Substitutions in a minibinder against a BrnT family toxin

The starting design was a helical minibinder of 71 residues that laid its third helix across its target, a bacterial BrnT family toxin. All structures and effects described here came from computational prediction, not measurement, and may not reflect real binding.

Target sequence: MEWDTANITHIARHNISPDELEEAVFDYPGLWERGRTGRYYLLSRTLSGRYIFAVFEYLKSGLARPVTARDMTDTEKRRYERRRGE

Starting binder sequence: SEVEEALFEFFEEFRETGDPGSFEEFRKKATEALESYRSNGELSDEEYREARSALKFLQIILEFELEDRAQ

Folding the sequences together gives this model.
Amino acid sequence: MEWDTANITHIARHNISPDELEEAVFDYPGLWERGRTGRYYLLSRTLSGRYIFAVFEYLKSGLARPVTARDMTDTEKRRYERRRGE
Amino acid sequence: SEVEEALFEFFEEFRETGDPGSFEEFRKKATEALESYRSNGELSDEEYREARSALKFLQIILEFELEDRAQ
């Protein structure tokens, strides 16, 4: 993933570190949704149980840049758990 | 990196088949190989993180492209 000062600082406002976001991407079962052209959404969790919503911009050749990450809303948590049970 | 570029070339070969299951199997095996190289000191932690990230996002892109073709 492409990390820079801007996106690291942005997600730190939600108390999310790059390591936590990478955990949610690689180490927990995630639900991926396609957004606007070049954008992808993730609903996932950290191994500590934190519910994360994140947005990525796809650049090229498997390269993606985190745009934002935050805690899920209650509605998003319910959607995540329902879709995981399907 | 040279590893990321090599993985992308293999991805393009699987993309022609239109079978995300075959790419997922390749991705799992490639990740295991990368972990082995990392533990042997043959890849830096950064090179490993970049390669597994590239594999993940290539799989995601392929899955959505296959959905588009099935429409």

At one end of the interface, binder Arg49 and Arg52 formed salt bridges with target Asp19 and Glu22, while binder Ser53 hydrogen bonded to the backbone of target Met1. In the middle, binder Phe57, Ile60, Ile61 and Phe64 covered strands bearing the target's aromatic Trp32, Tyr40, Phe56 and Tyr58. Binder Ala54 and Leu58, with Phe8 from the first helix, met the target loop at Ser61 and Gly62. At the far end, binder Asp68 paired with target Arg34. Each step altered the current lead, initially this design, and its substitutions were kept only if the prediction improved.

1. Carrying glutamate 12 to glutamine and glutamate 50 to asparagine, the binder formed a predicted interaction that roughly matched that of the starting design. Binder position 12 made no steady target contact in either form. Asn50 gained a hydrogen bond to the backbone of target Met1, but binder Ser53 and Phe57 lost their packing on target Phe26 and Met1, respectively, perhaps cancelling the gain.

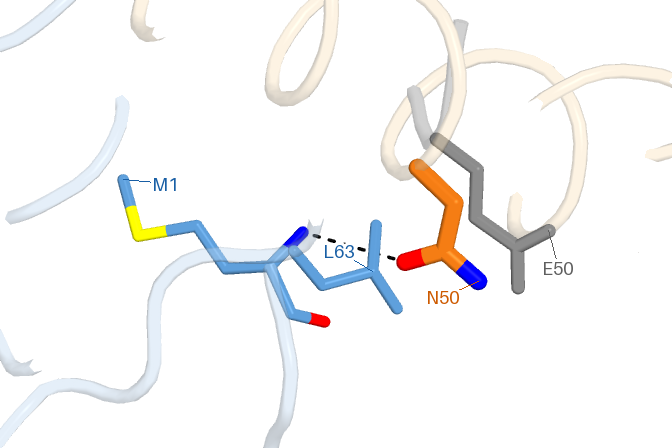
Binder glutamate 50 to asparagine beside target Met1 and Leu63, with the old side chain gray, the new one orange and target residues blue. Each close-up shows one of several predicted models, with close polar atoms joined by dashes; the text counts only contacts that most of the models share.

2. Phenylalanine 57 to valine with isoleucine 61 to leucine merited a look, because the pair greatly impaired predicted binding. Binder Phe57 had reached target Met1, Trp32, Phe56, Gly62 and Ala64, and Ile61 had rested on target Tyr58. The variant could not be placed reliably. Losing the large central ring seemed the likelier cause, although neither change was tested alone.

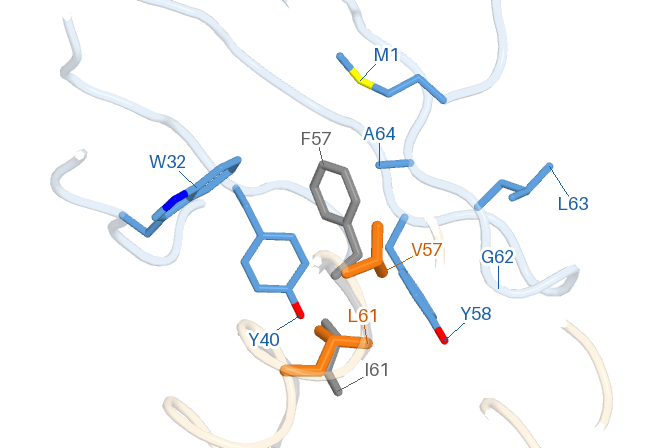
Binder phenylalanine 57 to valine and isoleucine 61 to leucine, with target residues including Trp32, Tyr40 and Tyr58.

3. For alanine 54 to tyrosine and phenylalanine 64 to arginine, the computed consequence for complex formation was a large loss. No dependable binding arrangement emerged. Binder Ala54 had sat against target Gly62, where tyrosine may not have fitted, and arginine replaced a ring that had covered target Glu33, Arg34 and Tyr40, possibly bringing two positive charges together.

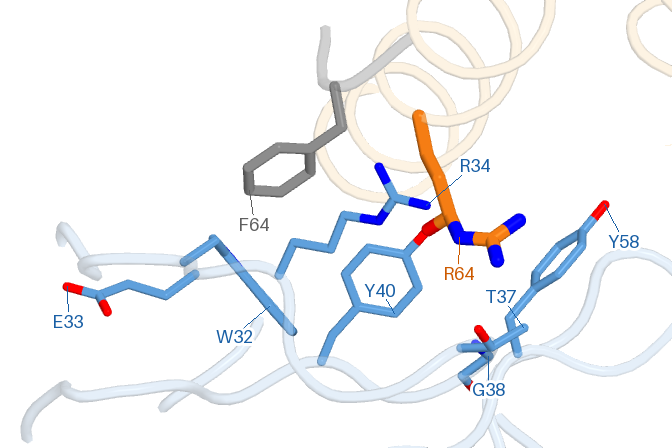
Binder phenylalanine 64 to arginine, with target residues including Trp32, Glu33, Arg34 and Tyr40.

4. Phenylalanine 8 to tryptophan and aspartate 68 to lysine left the binder's modelled hold far looser than the current lead's. The larger ring exchanged target Ser61 for Tyr58 and Lys60, hydrogen bonding to the latter's backbone, while binder Ala54 and Leu58 came off target Gly62. Lys68 lost the salt bridge to target Arg34. Either the charge reversal or the disturbed loop packing could have been responsible.

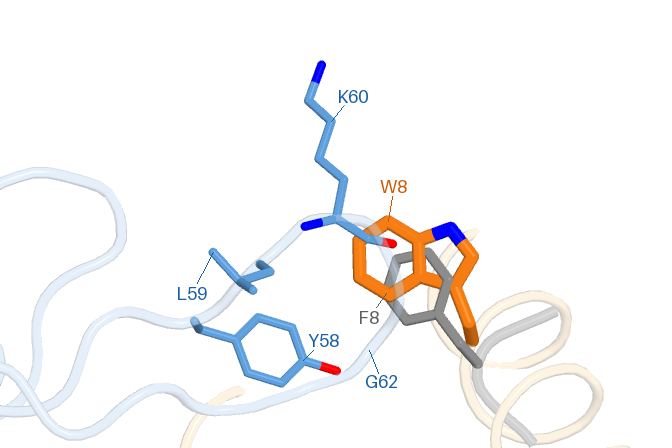
Binder phenylalanine 8 to tryptophan near target Tyr58, Lys60 and Gly62, with the old binder superimposed on the new pose.

5. With arginine 49 to glutamine and alanine 54 to proline, the predicted interaction was weaker than that of the current lead. Neutral Gln49 gave up the salt bridge to target Asp19, and binder Arg52 switched from target Glu22 to Asp27. Pro54 still touched target Gly62, but proline lacks the backbone hydrogen that a helix uses and may have strained this one.

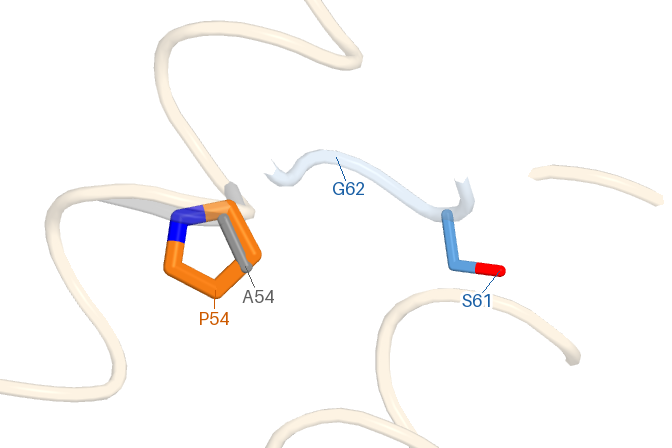
Binder alanine 54 to proline beside target Ser61 and Gly62.

6. Isoleucine 60 to valine with isoleucine 61 to valine deserved attention, because it impaired computed binding. Binder position 60 kept target Trp32 but lost Tyr40, which Val61 picked up alongside target Tyr58. Binder Phe57 gained target Val25 and Tyr58, while binder Ala54 and Leu58 left target Gly62. Shortening both side chains apparently rearranged the packing at the loop's expense.

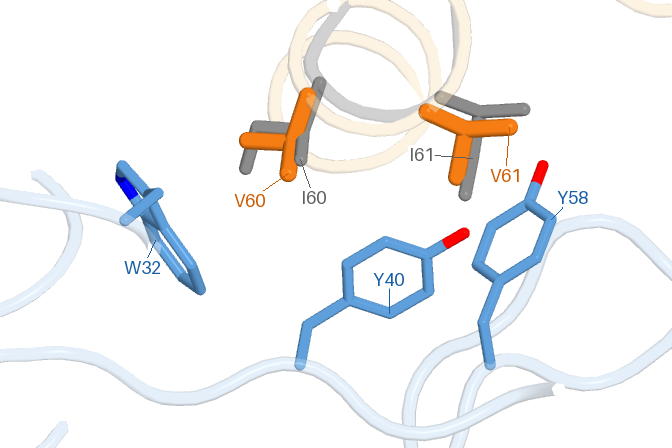
Binder isoleucines 60 and 61 to valine, with target Trp32, Tyr40 and Tyr58.

7. Serine 53 to asparagine and isoleucine 61 to valine brought a large predicted loss in complex formation. Binder Ser53 had fitted against target Met1 and Phe26, and Ile61 against target Tyr58. With no trustworthy structure for the variant, crowding by the larger asparagine and thinner packing from valine both remained conjectures.

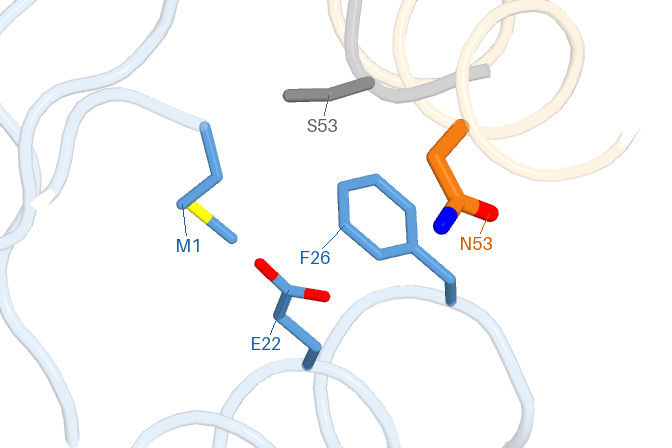
Binder serine 53 to asparagine among target Met1, Glu22 and Phe26.

8. Glutamate 12 to glutamine and serine 53 to alanine loosened the expected grip on the target. Without the hydroxyl, binder position 53 kept target Phe26 but lost Met1. The salt bridges to target Asp19 and Glu22 also disappeared, as did binder Ala54's contact with target Gly62. Gln12 made no steady contact and had been tolerated in step 1, which pointed to the alanine in this setting.

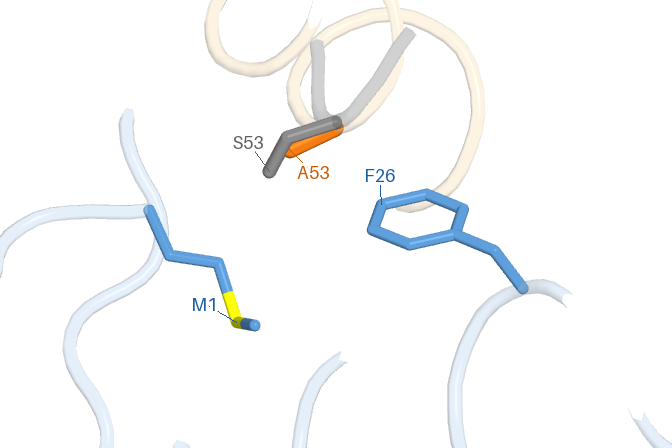
Binder serine 53 to alanine beside target Met1 and Phe26.

9. Bearing phenylalanine 64 to isoleucine and aspartate 68 to asparagine, the binder made a weaker modelled interaction than the current lead. Ile64 lay against target Trp32, Arg34 and Tyr40, while Asn68 touched that arginine without pairing charges. The binder shifted, making new contacts through its first helix but losing the bridges to target Asp19 and Glu22, apparently a poor exchange.

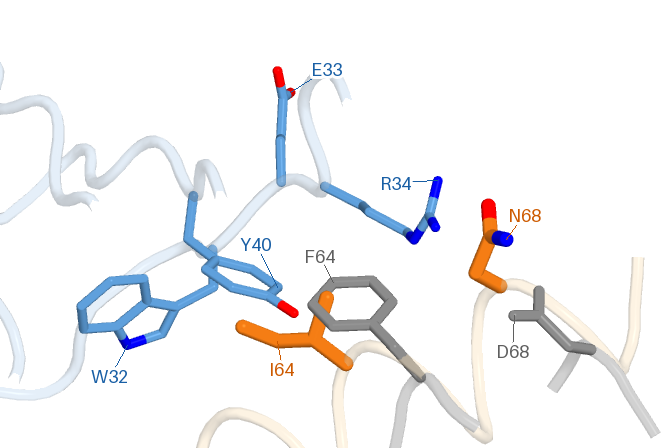
Binder phenylalanine 64 to isoleucine and aspartate 68 to asparagine, with target Trp32, Glu33, Arg34 and Tyr40.

10. Arginine 52 to phenylalanine with aspartate 68 to tryptophan was worth examining, because it severely impaired predicted binding. The original residues had formed salt bridges with target Glu22 and Arg34, near opposite ends of the interface. The variant's placement was uncertain, plausibly because bulky neutral rings could replace neither charge pair.

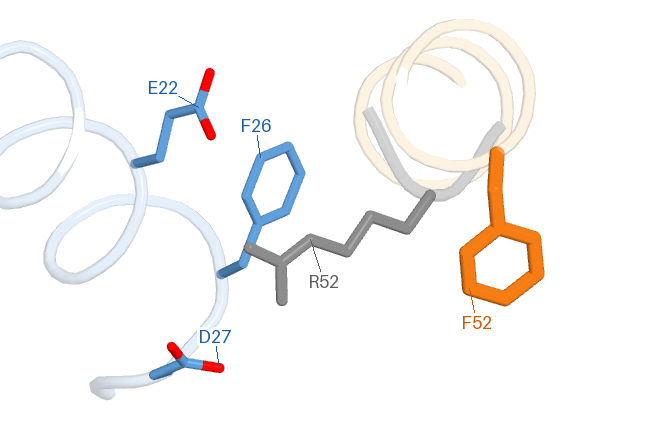
Binder arginine 52 to phenylalanine near target Glu22, Phe26 and Asp27.

11. For arginine 15 to glutamate and alanine 54 to asparagine, the expected effect on complex formation was a large loss. Binder Arg15, in the first helix, had made no steady target contact, and Ala54 had touched target Gly62. No reliable complex was obtained, and the old contacts did not reveal which substitution was responsible.

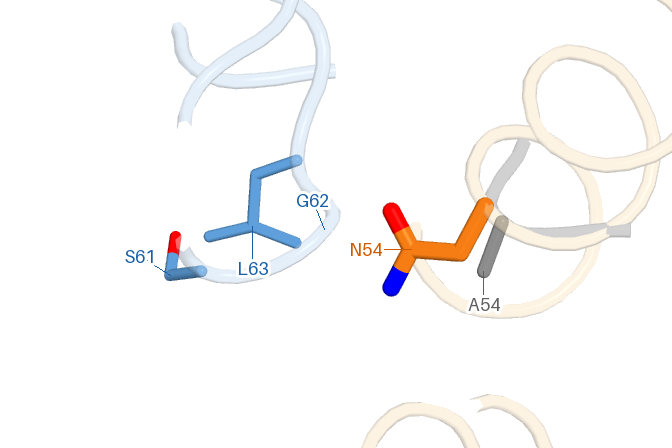
Binder alanine 54 to asparagine beside target Ser61, Gly62 and Leu63.

12. Serine 53 to alanine and alanine 54 to asparagine left the predicted hold tighter, and this variant became the current lead. Binder Asn54 hydrogen bonded to the backbones of target Met1, Gly62 and Ala64 and leaned on Leu63. An amide both donates and accepts hydrogen bonds, which suits exposed backbone. Binder Ala53 nestled against target Met1, Glu22 and Val25. In the first helix, Glu4 gained target Met1 and Leu63, and Phe8 gained target Gly62, while the losses included binder Arg52's bridge to target Glu22. Each substitution had fared poorly with another partner, so perhaps the smaller alanine let its neighbour reach the backbone that serine had engaged.

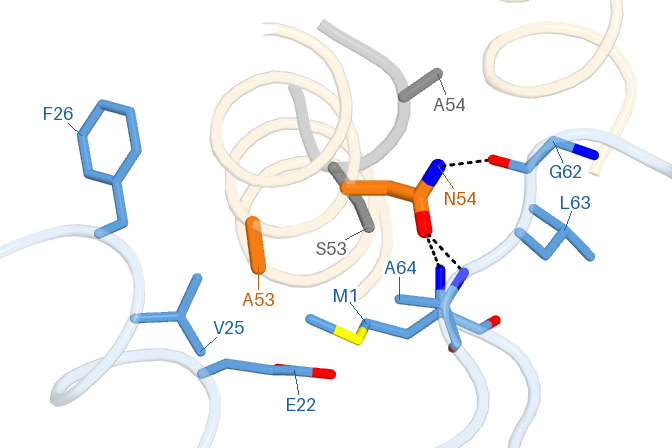
Binder serine 53 to alanine and alanine 54 to asparagine, with target residues including Met1, Val25, Gly62 and Ala64.

13. Carrying phenylalanine 11 to tryptophan and aspartate 68 to leucine, the binder formed a far weaker computed interaction than the new lead. Trp11 settled on target Tyr58, which phenylalanine had only grazed, and Leu68 touched target Arg34 without a salt bridge. The binder moved, breaking Glu4's hydrogen bond to target Met1 and Arg49's bridge to target Asp19. The added packing apparently did not repay these polar losses.

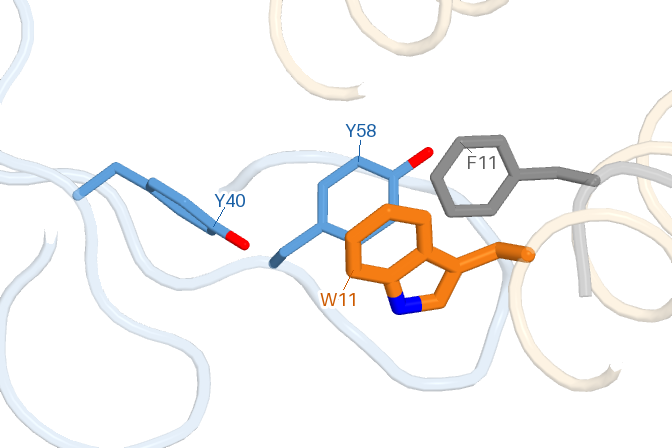
Binder phenylalanine 11 to tryptophan near target Tyr40 and Tyr58, with the old binder superimposed on the new pose.

14. Arginine 52 to histidine with lysine 56 to tryptophan merited a look, because it sharply reduced modelled binding. Binder Arg52 had by then paired with target Asp27 and lain on Phe26, while binder Lys56 had covered target Val25 and Phe26. The variant found no convincing position. Rigid rings may have suited this helical surface less than long, flexible, positive side chains.

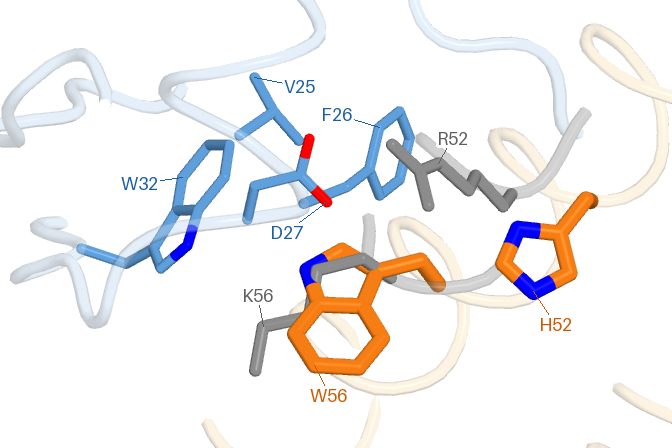
Binder arginine 52 to histidine and lysine 56 to tryptophan, with target Val25, Phe26, Asp27 and Trp32.

15. Glutamate 13 to lysine and phenylalanine 23 to alanine brought a large predicted gain in complex formation, and both joined the current lead. Neither position, in the binder's first and second helices respectively, steadily touched the target before or after, and binder Glu50 merely lost contact with target Trp3. The contacts did not explain the gain. Altered charge or packing among the binder's own helices was a possibility.

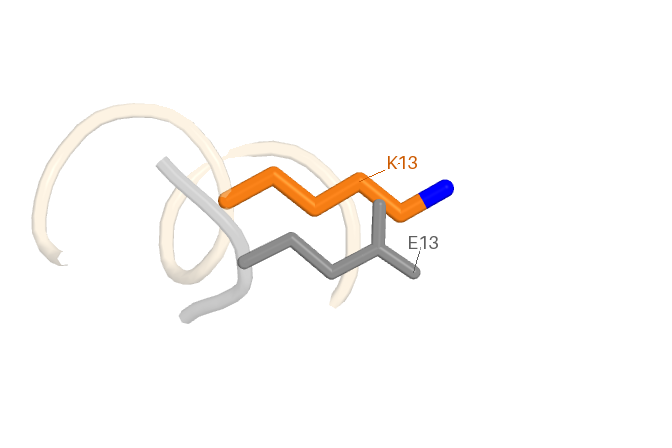
Binder glutamate 13 to lysine, with no target residue near enough to be drawn.

16. Isoleucine 60 to valine and phenylalanine 64 to aspartate left the expected hold looser than the current lead's. Val60 retained target Trp32. Asp64 made a salt bridge to target Arg34 and a hydrogen bond to Tyr40, but surrendered the ring's packing on target Trp32, Glu33 and Tyr40. Broad aromatic coverage was probably worth more here than polar bonds that required stripping water from a charge.

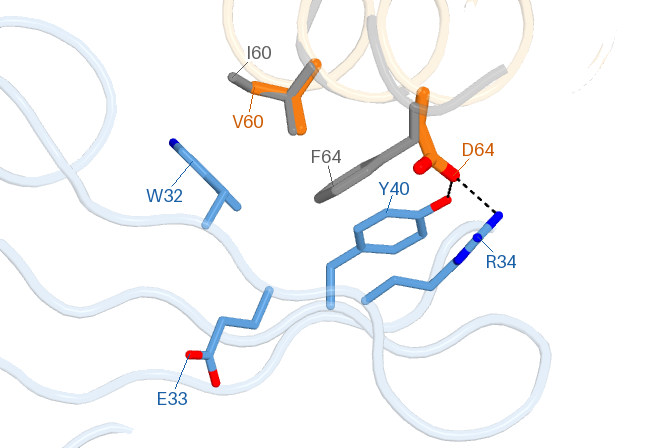
Binder isoleucine 60 to valine and phenylalanine 64 to aspartate, with target Trp32, Glu33, Arg34 and Tyr40.

17. With arginine 15 to asparagine and lysine 56 to methionine, the predicted interaction was far weaker than that of the current lead. In that lead, binder Arg15 hydrogen bonded to target Tyr58, and binder Lys56 rested on target Val25. The variant could not be positioned with confidence. Asparagine's shorter reach or the removal of two positive charges might have accounted for this.

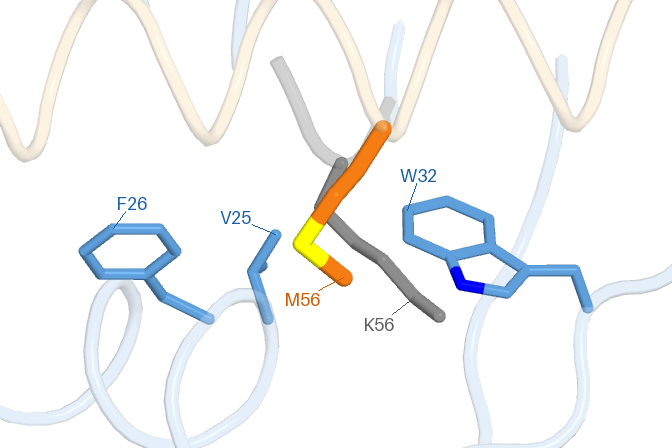
Binder lysine 56 to methionine near target Val25, Phe26 and Trp32.

18. Glutamate 50 to asparagine with isoleucine 60 to valine deserved attention, because it left computed binding about the same, and neither was kept. Asn50 added hydrogen bonds to target Glu22 and the Met1 backbone, while binder Glu4 lost its own to that backbone, possibly an even trade. Val60 still met target Trp32, and its tolerance here suggested that its partners had caused most of the losses in steps 6 and 16.

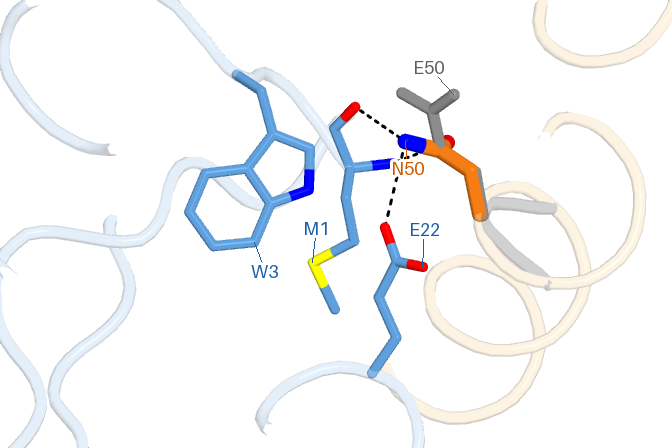
Binder glutamate 50 to asparagine beside target Met1, Trp3 and Glu22.

The best design overall was that of step 15, predicted to bind far better than the start. It carried glutamate 13 to lysine, phenylalanine 23 to alanine, serine 53 to alanine and alanine 54 to asparagine.

Final binder sequence: SEVEEALFEFFEKFRETGDPGSAEEFRKKATEALESYRSNGELSDEEYREARANLKFLQIILEFELEDRAQ

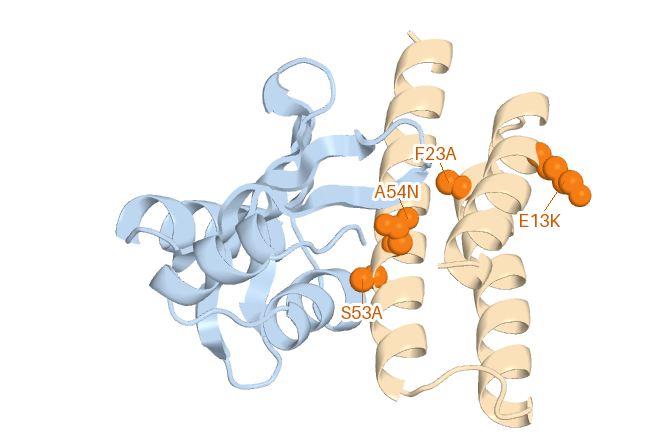
The whole final complex, with the target pale blue, the binder pale orange and side chains that differ from the start as orange spheres.

The predictions favored a binder helix with a hydrophobic face over the target's aromatic strands: phenylalanines at 57 and 64, isoleucine at 61, and isoleucine or perhaps valine at 60. Beside that face, they favored a small alanine at 53 together with an asparagine at 54 that bonded to the backbone of target Met1, Gly62 and Ala64. Complementary charges framed the site, with binder Arg49, Arg52 and Asp68 meeting target Asp19, Asp27 and Arg34, while binder Glu4, Phe8, Arg15 and Lys56 supplied flanking contacts. Binder Lys13 and Ala23 were favored as a pair despite making no steady target contact.

Because substitutions always came in twos, preferences at single positions remained inferences. On that footing, the predictions argued against shrinking the central phenylalanines, putting tyrosine or proline at 54, introducing bulky aromatics around the rim, or removing the charges at binder positions 15, 49, 52, 56 and 68.